Scientist: The target is the transcription modulator YdgT from Serratia.

Target sequence: MTDTFDYLMTFRKCSSLDSVEKVYDKLNYSIDNDIEISNMYRAADHRRAELVAGKLFDLGKVPKTLWAQVF

Starting binder: SEERERRLDELARALQEKGGLSKKHARALALAILDVLEEAEDEENDDYGVNKMAHLIATGTGRPPAKTPEMIREVIEALEEVLQ

Predicted complex (target, then binder):
């Protein structure tokens, strides 16, 4: 079972939001398991927040005020 | 739990109908939304839960939140009926 941390490590290879979206589109099409897709969605959103903030956060540690921003 | 499964089924159906998602992707997104809502219960911060759910909906529909605020609002409104 590929979990959210595994997907986050994949997305962390991306250094731009454009790259994140390309990896997201490929995974969204190719993963067949709904639980793994759910894990991927959370990881993608986490990585988007990291790129916007310009720093890394552990899972669950993205500041709450950051989620108030529209991406 | 049986309540969580009921909410999952209802959310997935609403996402499929209102969000234009396949059954598989609607269920995946509903799972993620339920996890976020359960995390937010102890916070009692409506803005936090709504904002994070909006980001997840944008992720699941393949659109950035800044570019699809009307679609996100429509989906949230439909989900509020389910969550009643």
């Amino acid at each position: 079972m590929t979990d959210t941390f595994d997907y986050l490590m994949t997305f962390r290879k991306c250094s731009s939001l454009d790259s994140v979206e390309k990896v997201y589109d490929k995974l969204n099409y190719s993963i067949d398991n709904d639980i793994e897709i759910s894990n991927m969605y959370r990881a993608a959103d986490h990585r988007r927040a990291e790129l916007v903030a310009g720093k890394l956060f552990d899972l669950g540690k993205v500041p709450k005020t950051l989620w108030a921003q529209v991406f | 739990s049986e309540e969580r499964e009921r909410r999952l089924d209802e959310l997935a159906r609403a996402l499929q109908e209102k969000g234009g998602l396949s059954k598989k992707h609607a269920r995946a997104l509903a799972l993620a939304i339920l996890d976020v809502l359960e995390e937010a219960e102890d916070e009692e911060n409506d803005d936090y839960g709504v904002n994070k759910m909006a980001h997840l909906i944008a992720t699941g529909t393949g659109r950035p939140p800044a570019k699809t605020p009307e679609m996100i609002r429509e989906v949230i409104e439909a989900l509020e009926e389910v969550l009643q």

Colleague: All the structures and binding effects here are computed, and only experiments could confirm them.

Scientist: What does K52R do in the binder's third helix?

Colleague: Predicted binding is much stronger, so this mutant becomes the baseline. Like the lysine, the arginine rests against target W67, near the like charge of target R42. Elsewhere, binder T59 gains a hydrogen bond to target D45. The helix may sit better, though the unchanged contacts at position 52 don't explain so large a gain.

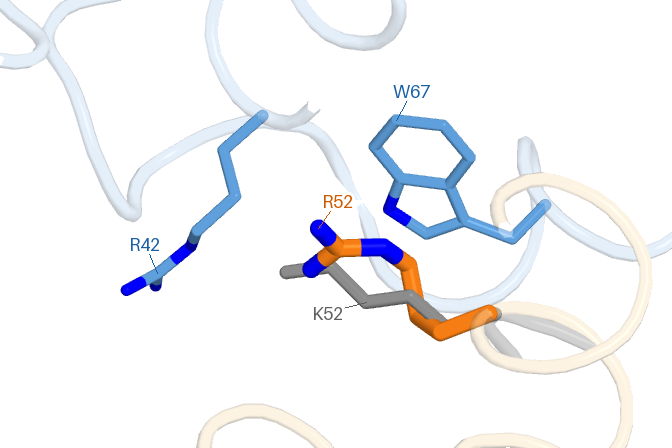
K52R beside target R42 and W67, with the old side chain gray, the new one orange and target residues blue. The close-ups each come from a single predicted structure, whose polar contacts are dashed; only those that persist from model to model count as bonds in the text.

Scientist: And K24Y, in the second helix?

Colleague: It is far less likely to bind, by the model. The lysine hydrogen-bonds to the backbone of target I31 and lies against target D32 and I37. The tyrosine mutant can't be placed reliably, so its contacts are unknown.

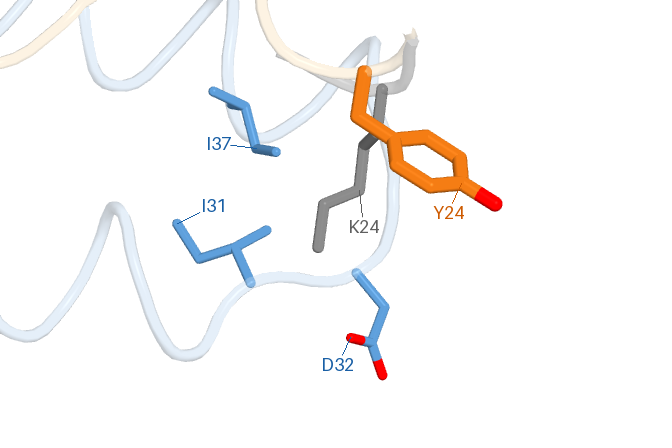
K24Y overlaid on the earlier design's pose, with target I31, D32 and I37.

Scientist: How does N51H fare in the third helix?

Colleague: Predicted affinity falls sharply. The asparagine sits against target W67 and A68, whereas the histidine finds no lasting partner. Binder H55 also loses its hydrogen bonds to the backbone of target W67 and Q69. The ring may fit poorly and unsettle that neighbor one turn along the helix.

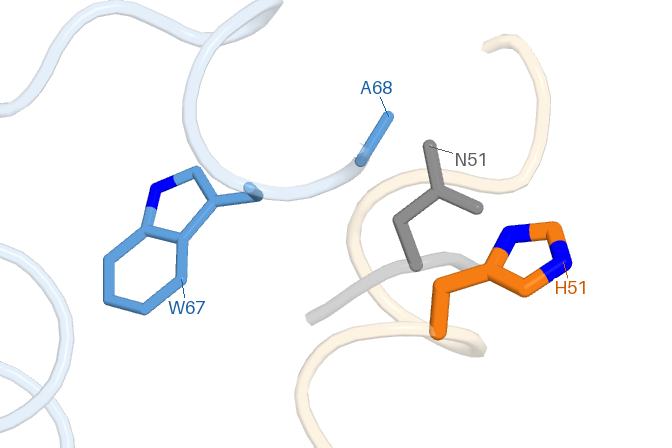
N51H with target W67 and A68.

Scientist: What about K24L?

Colleague: This mutant is predicted to bind worse. Leucine lies along target D32, N33, D34 and I37, but the lysine's hydrogen bond to target I31 is gone. Farther away, binder H55 loses its bond to target W67. Both replacements suggest that this spot suits a flexible, positive hydrogen-bond donor.

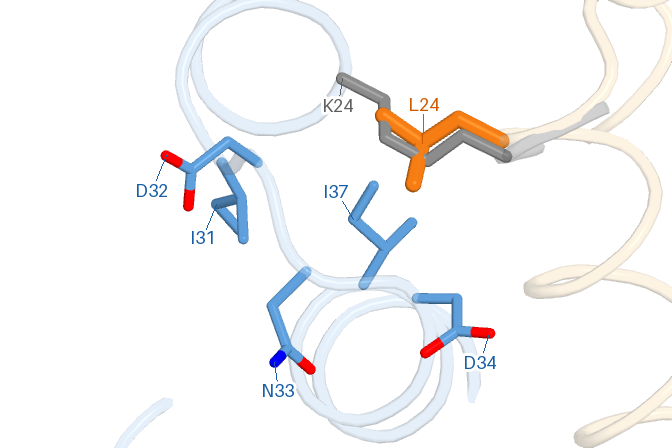
K24L with target I31, D32, N33, D34 and I37.

Scientist: What happens with R63M, in the loop after the third helix?

Colleague: It underperforms badly in silico. The arginine leans on target R48, despite their like charges, and hydrogen-bonds to the backbone of target F71. Methionine keeps neither contact, and binder N51 parts from target W67 and A68. Those losses seem to outweigh any relief from repulsion.

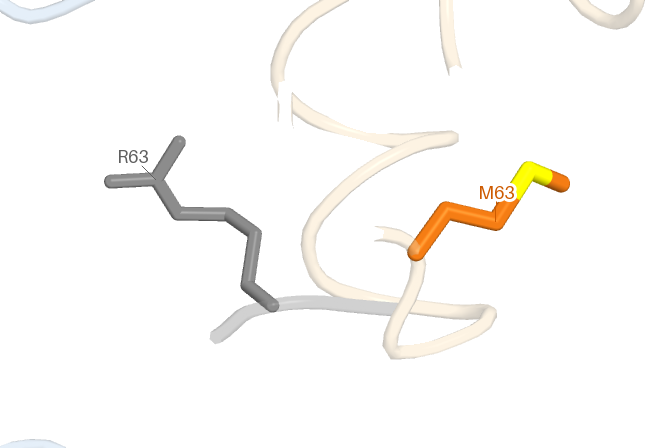
R63M with the old binder overlaid on the new pose and no target residue near enough to draw.

Scientist: Back in the second helix, what does R27Y do?

Colleague: Predicted binding is far weaker. The arginine forms a salt bridge with target D34, and the tyrosine mutant has no dependable placement on the target. A neutral ring can't supply that charge pairing, which is a likely reason for the drop.

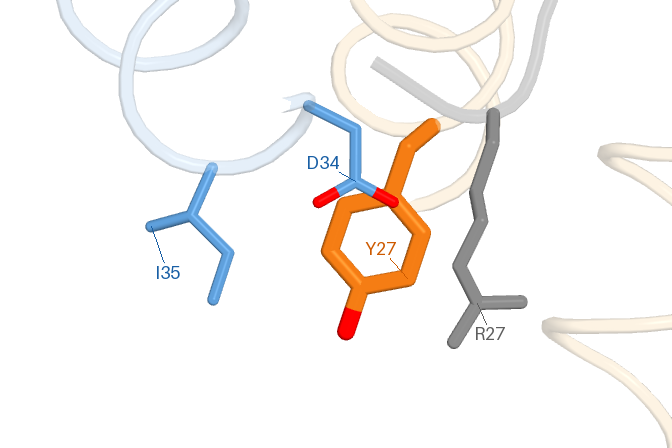
R27Y overlaid on the earlier design's pose, with target D34 and I35.

Scientist: And P65I, in the loop after the third helix?

Colleague: Predicted affinity rises. The proline has no stable contact with the target, while isoleucine reaches target V70. Two branched, nonpolar side chains can shield each other from water, which plausibly explains the gain. The baseline now carries K52R and P65I.

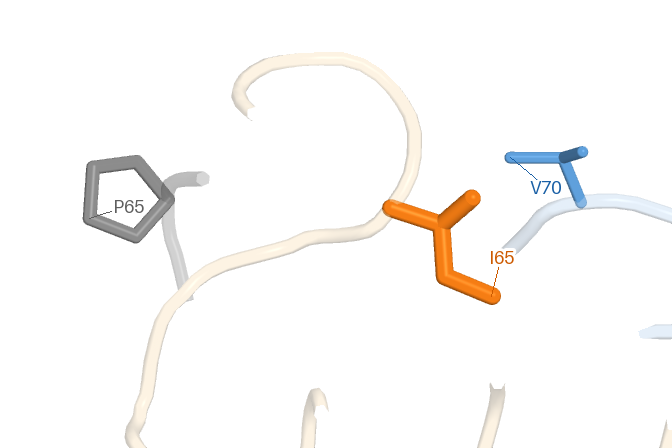
P65I beside target V70, with the old binder overlaid on the new pose.

Scientist: What comes of G60A, at the end of the third helix?

Colleague: It is predicted to bind much worse. The glycine only grazes target Y24 and Y41, and alanine presses its methyl group against Y41. There may be too little room for it, or the helix end may need a backbone shape that glycine adopts more easily.

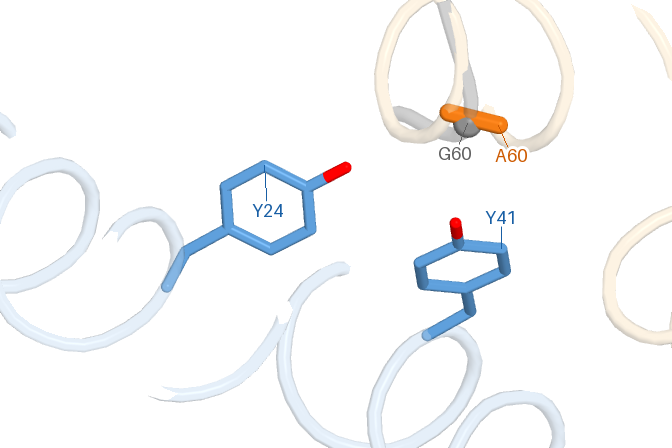
G60A with target Y24 and Y41.

Scientist: How about M53I, in the same helix?

Colleague: This mutant is much less likely to bind, by the model. Neither side chain keeps in touch with the target, so the contacts offer no explanation. Isoleucine branches close to the backbone and might disturb the binder's own packing.

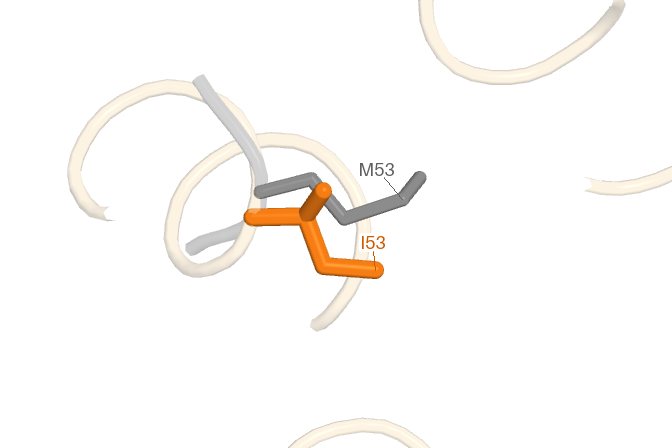
M53I, with no target residue close enough to show.

Scientist: What is the effect of M71E, in the binder's fourth helix?

Colleague: Predicted affinity falls steeply. Neither residue engages the target directly, yet binder H55 loses its hydrogen bond to target Q69, and binder L56 leaves target Y41. New polar contacts with target D45 don't appear to compensate. A charge in place of a nonpolar side chain may shift the neighboring third helix.

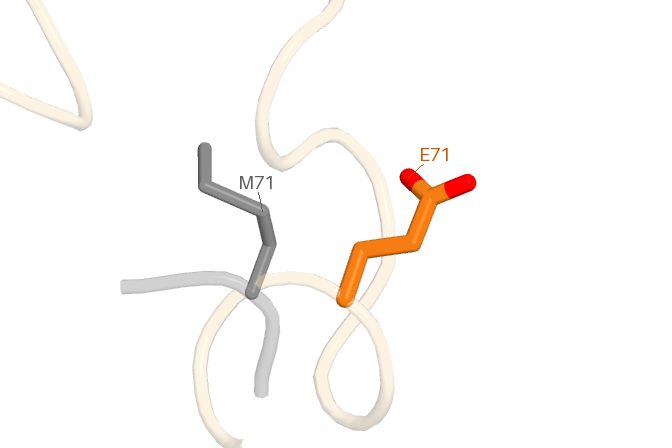
Binder M71E, with no target residue within drawing range.

Scientist: And I72R, next door?

Colleague: It underperforms the baseline by a wide margin in silico. The isoleucine has no persistent target partner, and the arginine merely brushes target F71. Binder R52 gains a salt bridge to target D45, but binder L56 comes away from target Y41. The isoleucine may be needed to support the fold.

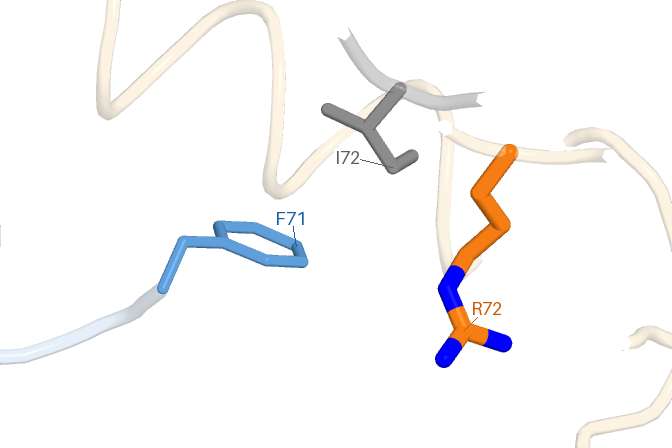
I72R with target F71.

Scientist: Farther along that helix, what does E81K do?

Colleague: Predicted binding is much weaker. Neither glutamate nor lysine holds a contact with the target, so the interface doesn't account for it. Reversing the charge could upset electrostatic interactions within the binder.

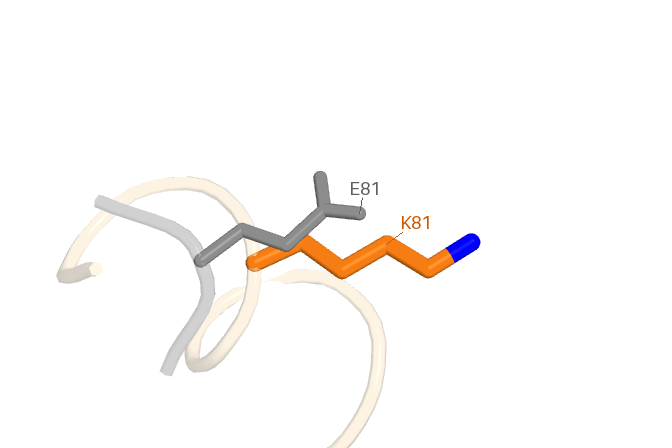
E81K, with no target residue near enough to appear.

Scientist: What about A14I, in the first helix?

Colleague: The mutant is predicted to bind far worse. This position makes no lasting target contact either way, but binder H55 loses its bonds to target W67 and Q69, and binder L56 separates from target Y41. The bulkier side chain may push the binder's helices out of alignment.

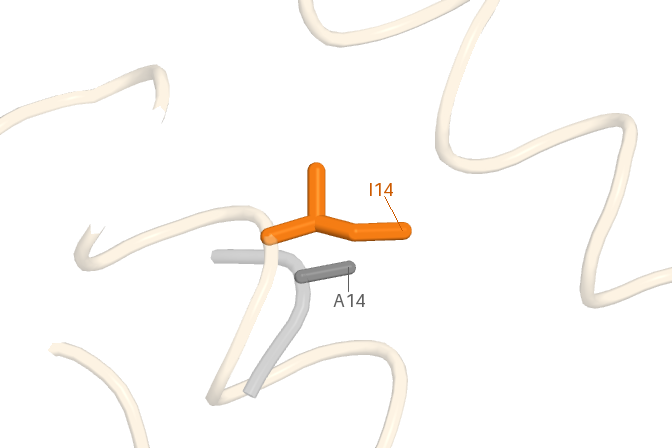
A14I, with no target residue close enough to draw.

Scientist: How does E43Y do, in the loop before the third helix?

Colleague: Predicted affinity falls a long way. Both side chains rest on target K64, but tyrosine lacks the negative charge that complements a lysine. Binder H55 also comes off target W67 and loses both backbone bonds, suggesting that the disturbance spreads beyond the loop.

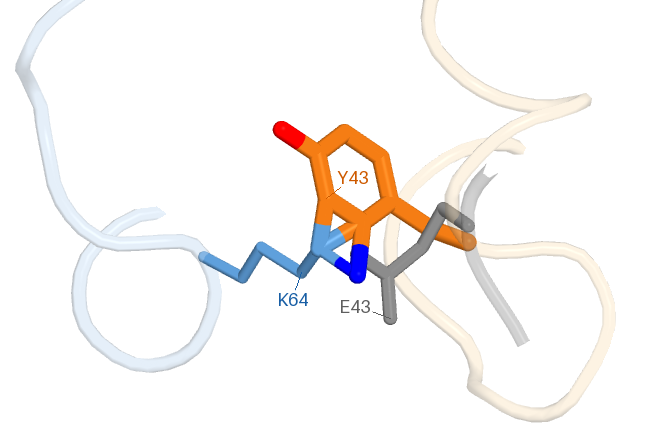
E43Y beside target K64, with the old binder overlaid on the new pose.

Scientist: What if that histidine itself changes, with H55N?

Colleague: By the model, it is far less likely to bind. Histidine hydrogen-bonds to the backbone of target W67 and Q69 while nestling against W67 and F71. Asparagine bonds to the backbone of target W67 and F71 and touches W67 and V70, while binder I65 loses its hold on V70. Hydrogen bonding alone seems not to replace the ring's fit.

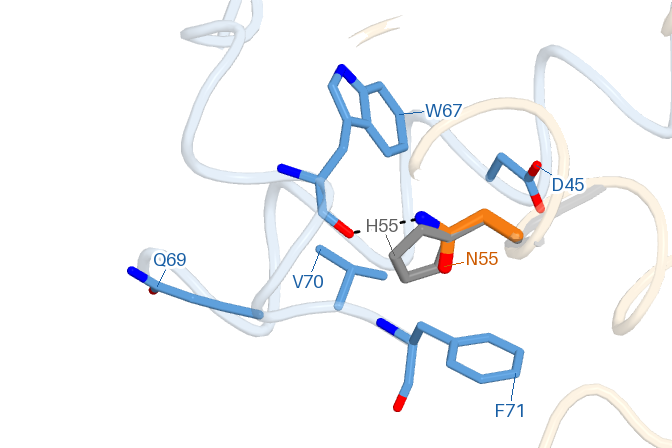
H55N with target D45, W67, Q69, V70 and F71.

Scientist: And I65F, in the loop after the third helix?

Colleague: Predicted binding is weaker. Isoleucine sits against target V70, whereas phenylalanine only skims it, and binder A32 loses contact with target R42. Taken with the original proline, this suggests that the position needs a shape that meets V70, beyond simply being nonpolar.

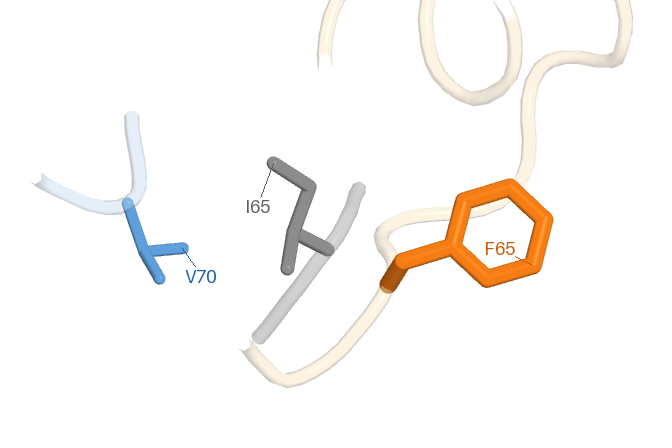
I65F with target V70.

Scientist: What does I76V do in the fourth helix?

Colleague: It underperforms in silico. Neither residue has a stable target contact, so the cause isn't visible at the interface. Valine is one carbon smaller and might leave a gap inside the binder.

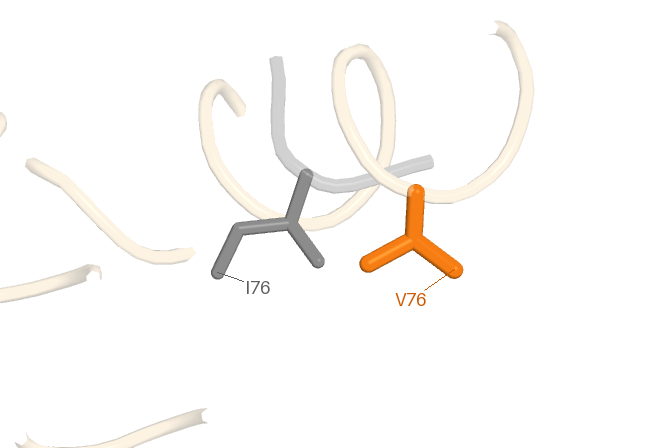
I76V with the old binder overlaid on the new pose and no target residue in range.

Scientist: How does H55L compare with the baseline?

Colleague: It is predicted to bind much worse. Leucine touches target D45, W67, V70 and F71, but its side chain can't make the histidine's hydrogen bonds, and binder I65 again leaves target V70. Asparagine offers polarity and leucine offers bulk, but this site appears to need both in the arrangement histidine provides.

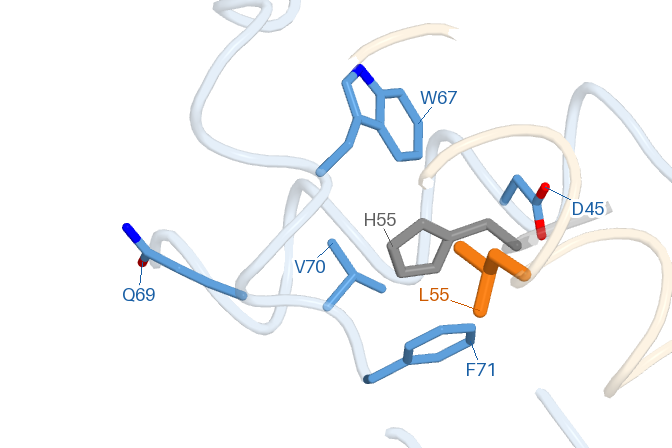
H55L with target D45, W67, Q69, V70 and F71.

Scientist: And D35A, in the second helix?

Colleague: Predicted affinity falls greatly. Alanine still touches target R42, but the aspartate's salt bridge to it is gone. Binder N51 also leaves target W67 and A68, and binder H55 loses its bond to W67. The charge pair probably helps hold the whole binder in position.

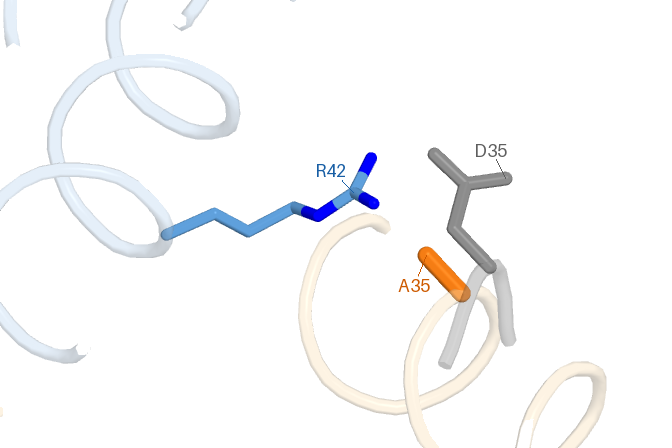
D35A with target R42.

Scientist: Which design is best overall?

Colleague: The baseline with K52R and P65I. It is predicted to bind far better than the starting binder, and its interface is modelled with confidence.

Final binder: SEERERRLDELARALQEKGGLSKKHARALALAILDVLEEAEDEENDDYGVNRMAHLIATGTGRPIAKTPEMIREVIEALEEVLQ

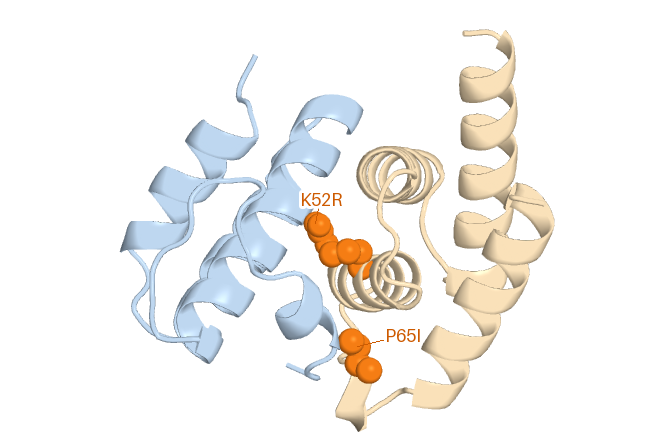
The whole final complex, with the target pale blue, the binder pale orange and the changed side chains, R52 and I65, as orange spheres.

Scientist: So what does this target want from a binder?

Colleague: The predictions favor an interface carried by two helices. On the binder's second helix, they favor complementary charges: R27 for target D34, and D35 and E39 for target R42. Binder K24 and H25 supply hydrogen bonds to the target's backbone, while the nonpolar A28, L29, L31 and A32 cover the target's surface from D34 to R42.

On the third helix, they favor Y48, N51, arginine over lysine at 52, and H55, all gathered around target W67, with the histidine providing both a ring and hydrogen bonds. Binder L56 meets target Y41, T59 bonds to target D45 and R48, and position 60 does better as glycine than alanine. In the loops, they prefer glutamate at 43 beside target K64, arginine at 63, and isoleucine at 65 against target V70.

They disfavor removing the charge pairs, trading hydrogen bonds for nonpolar contact, and the aromatic replacements at binder positions 24, 27, 43, 51 and 65. They also argue against treating positions away from the interface as free to change, since the edits at binder A14, M53, M71, I72, I76 and E81 all weaken predicted binding.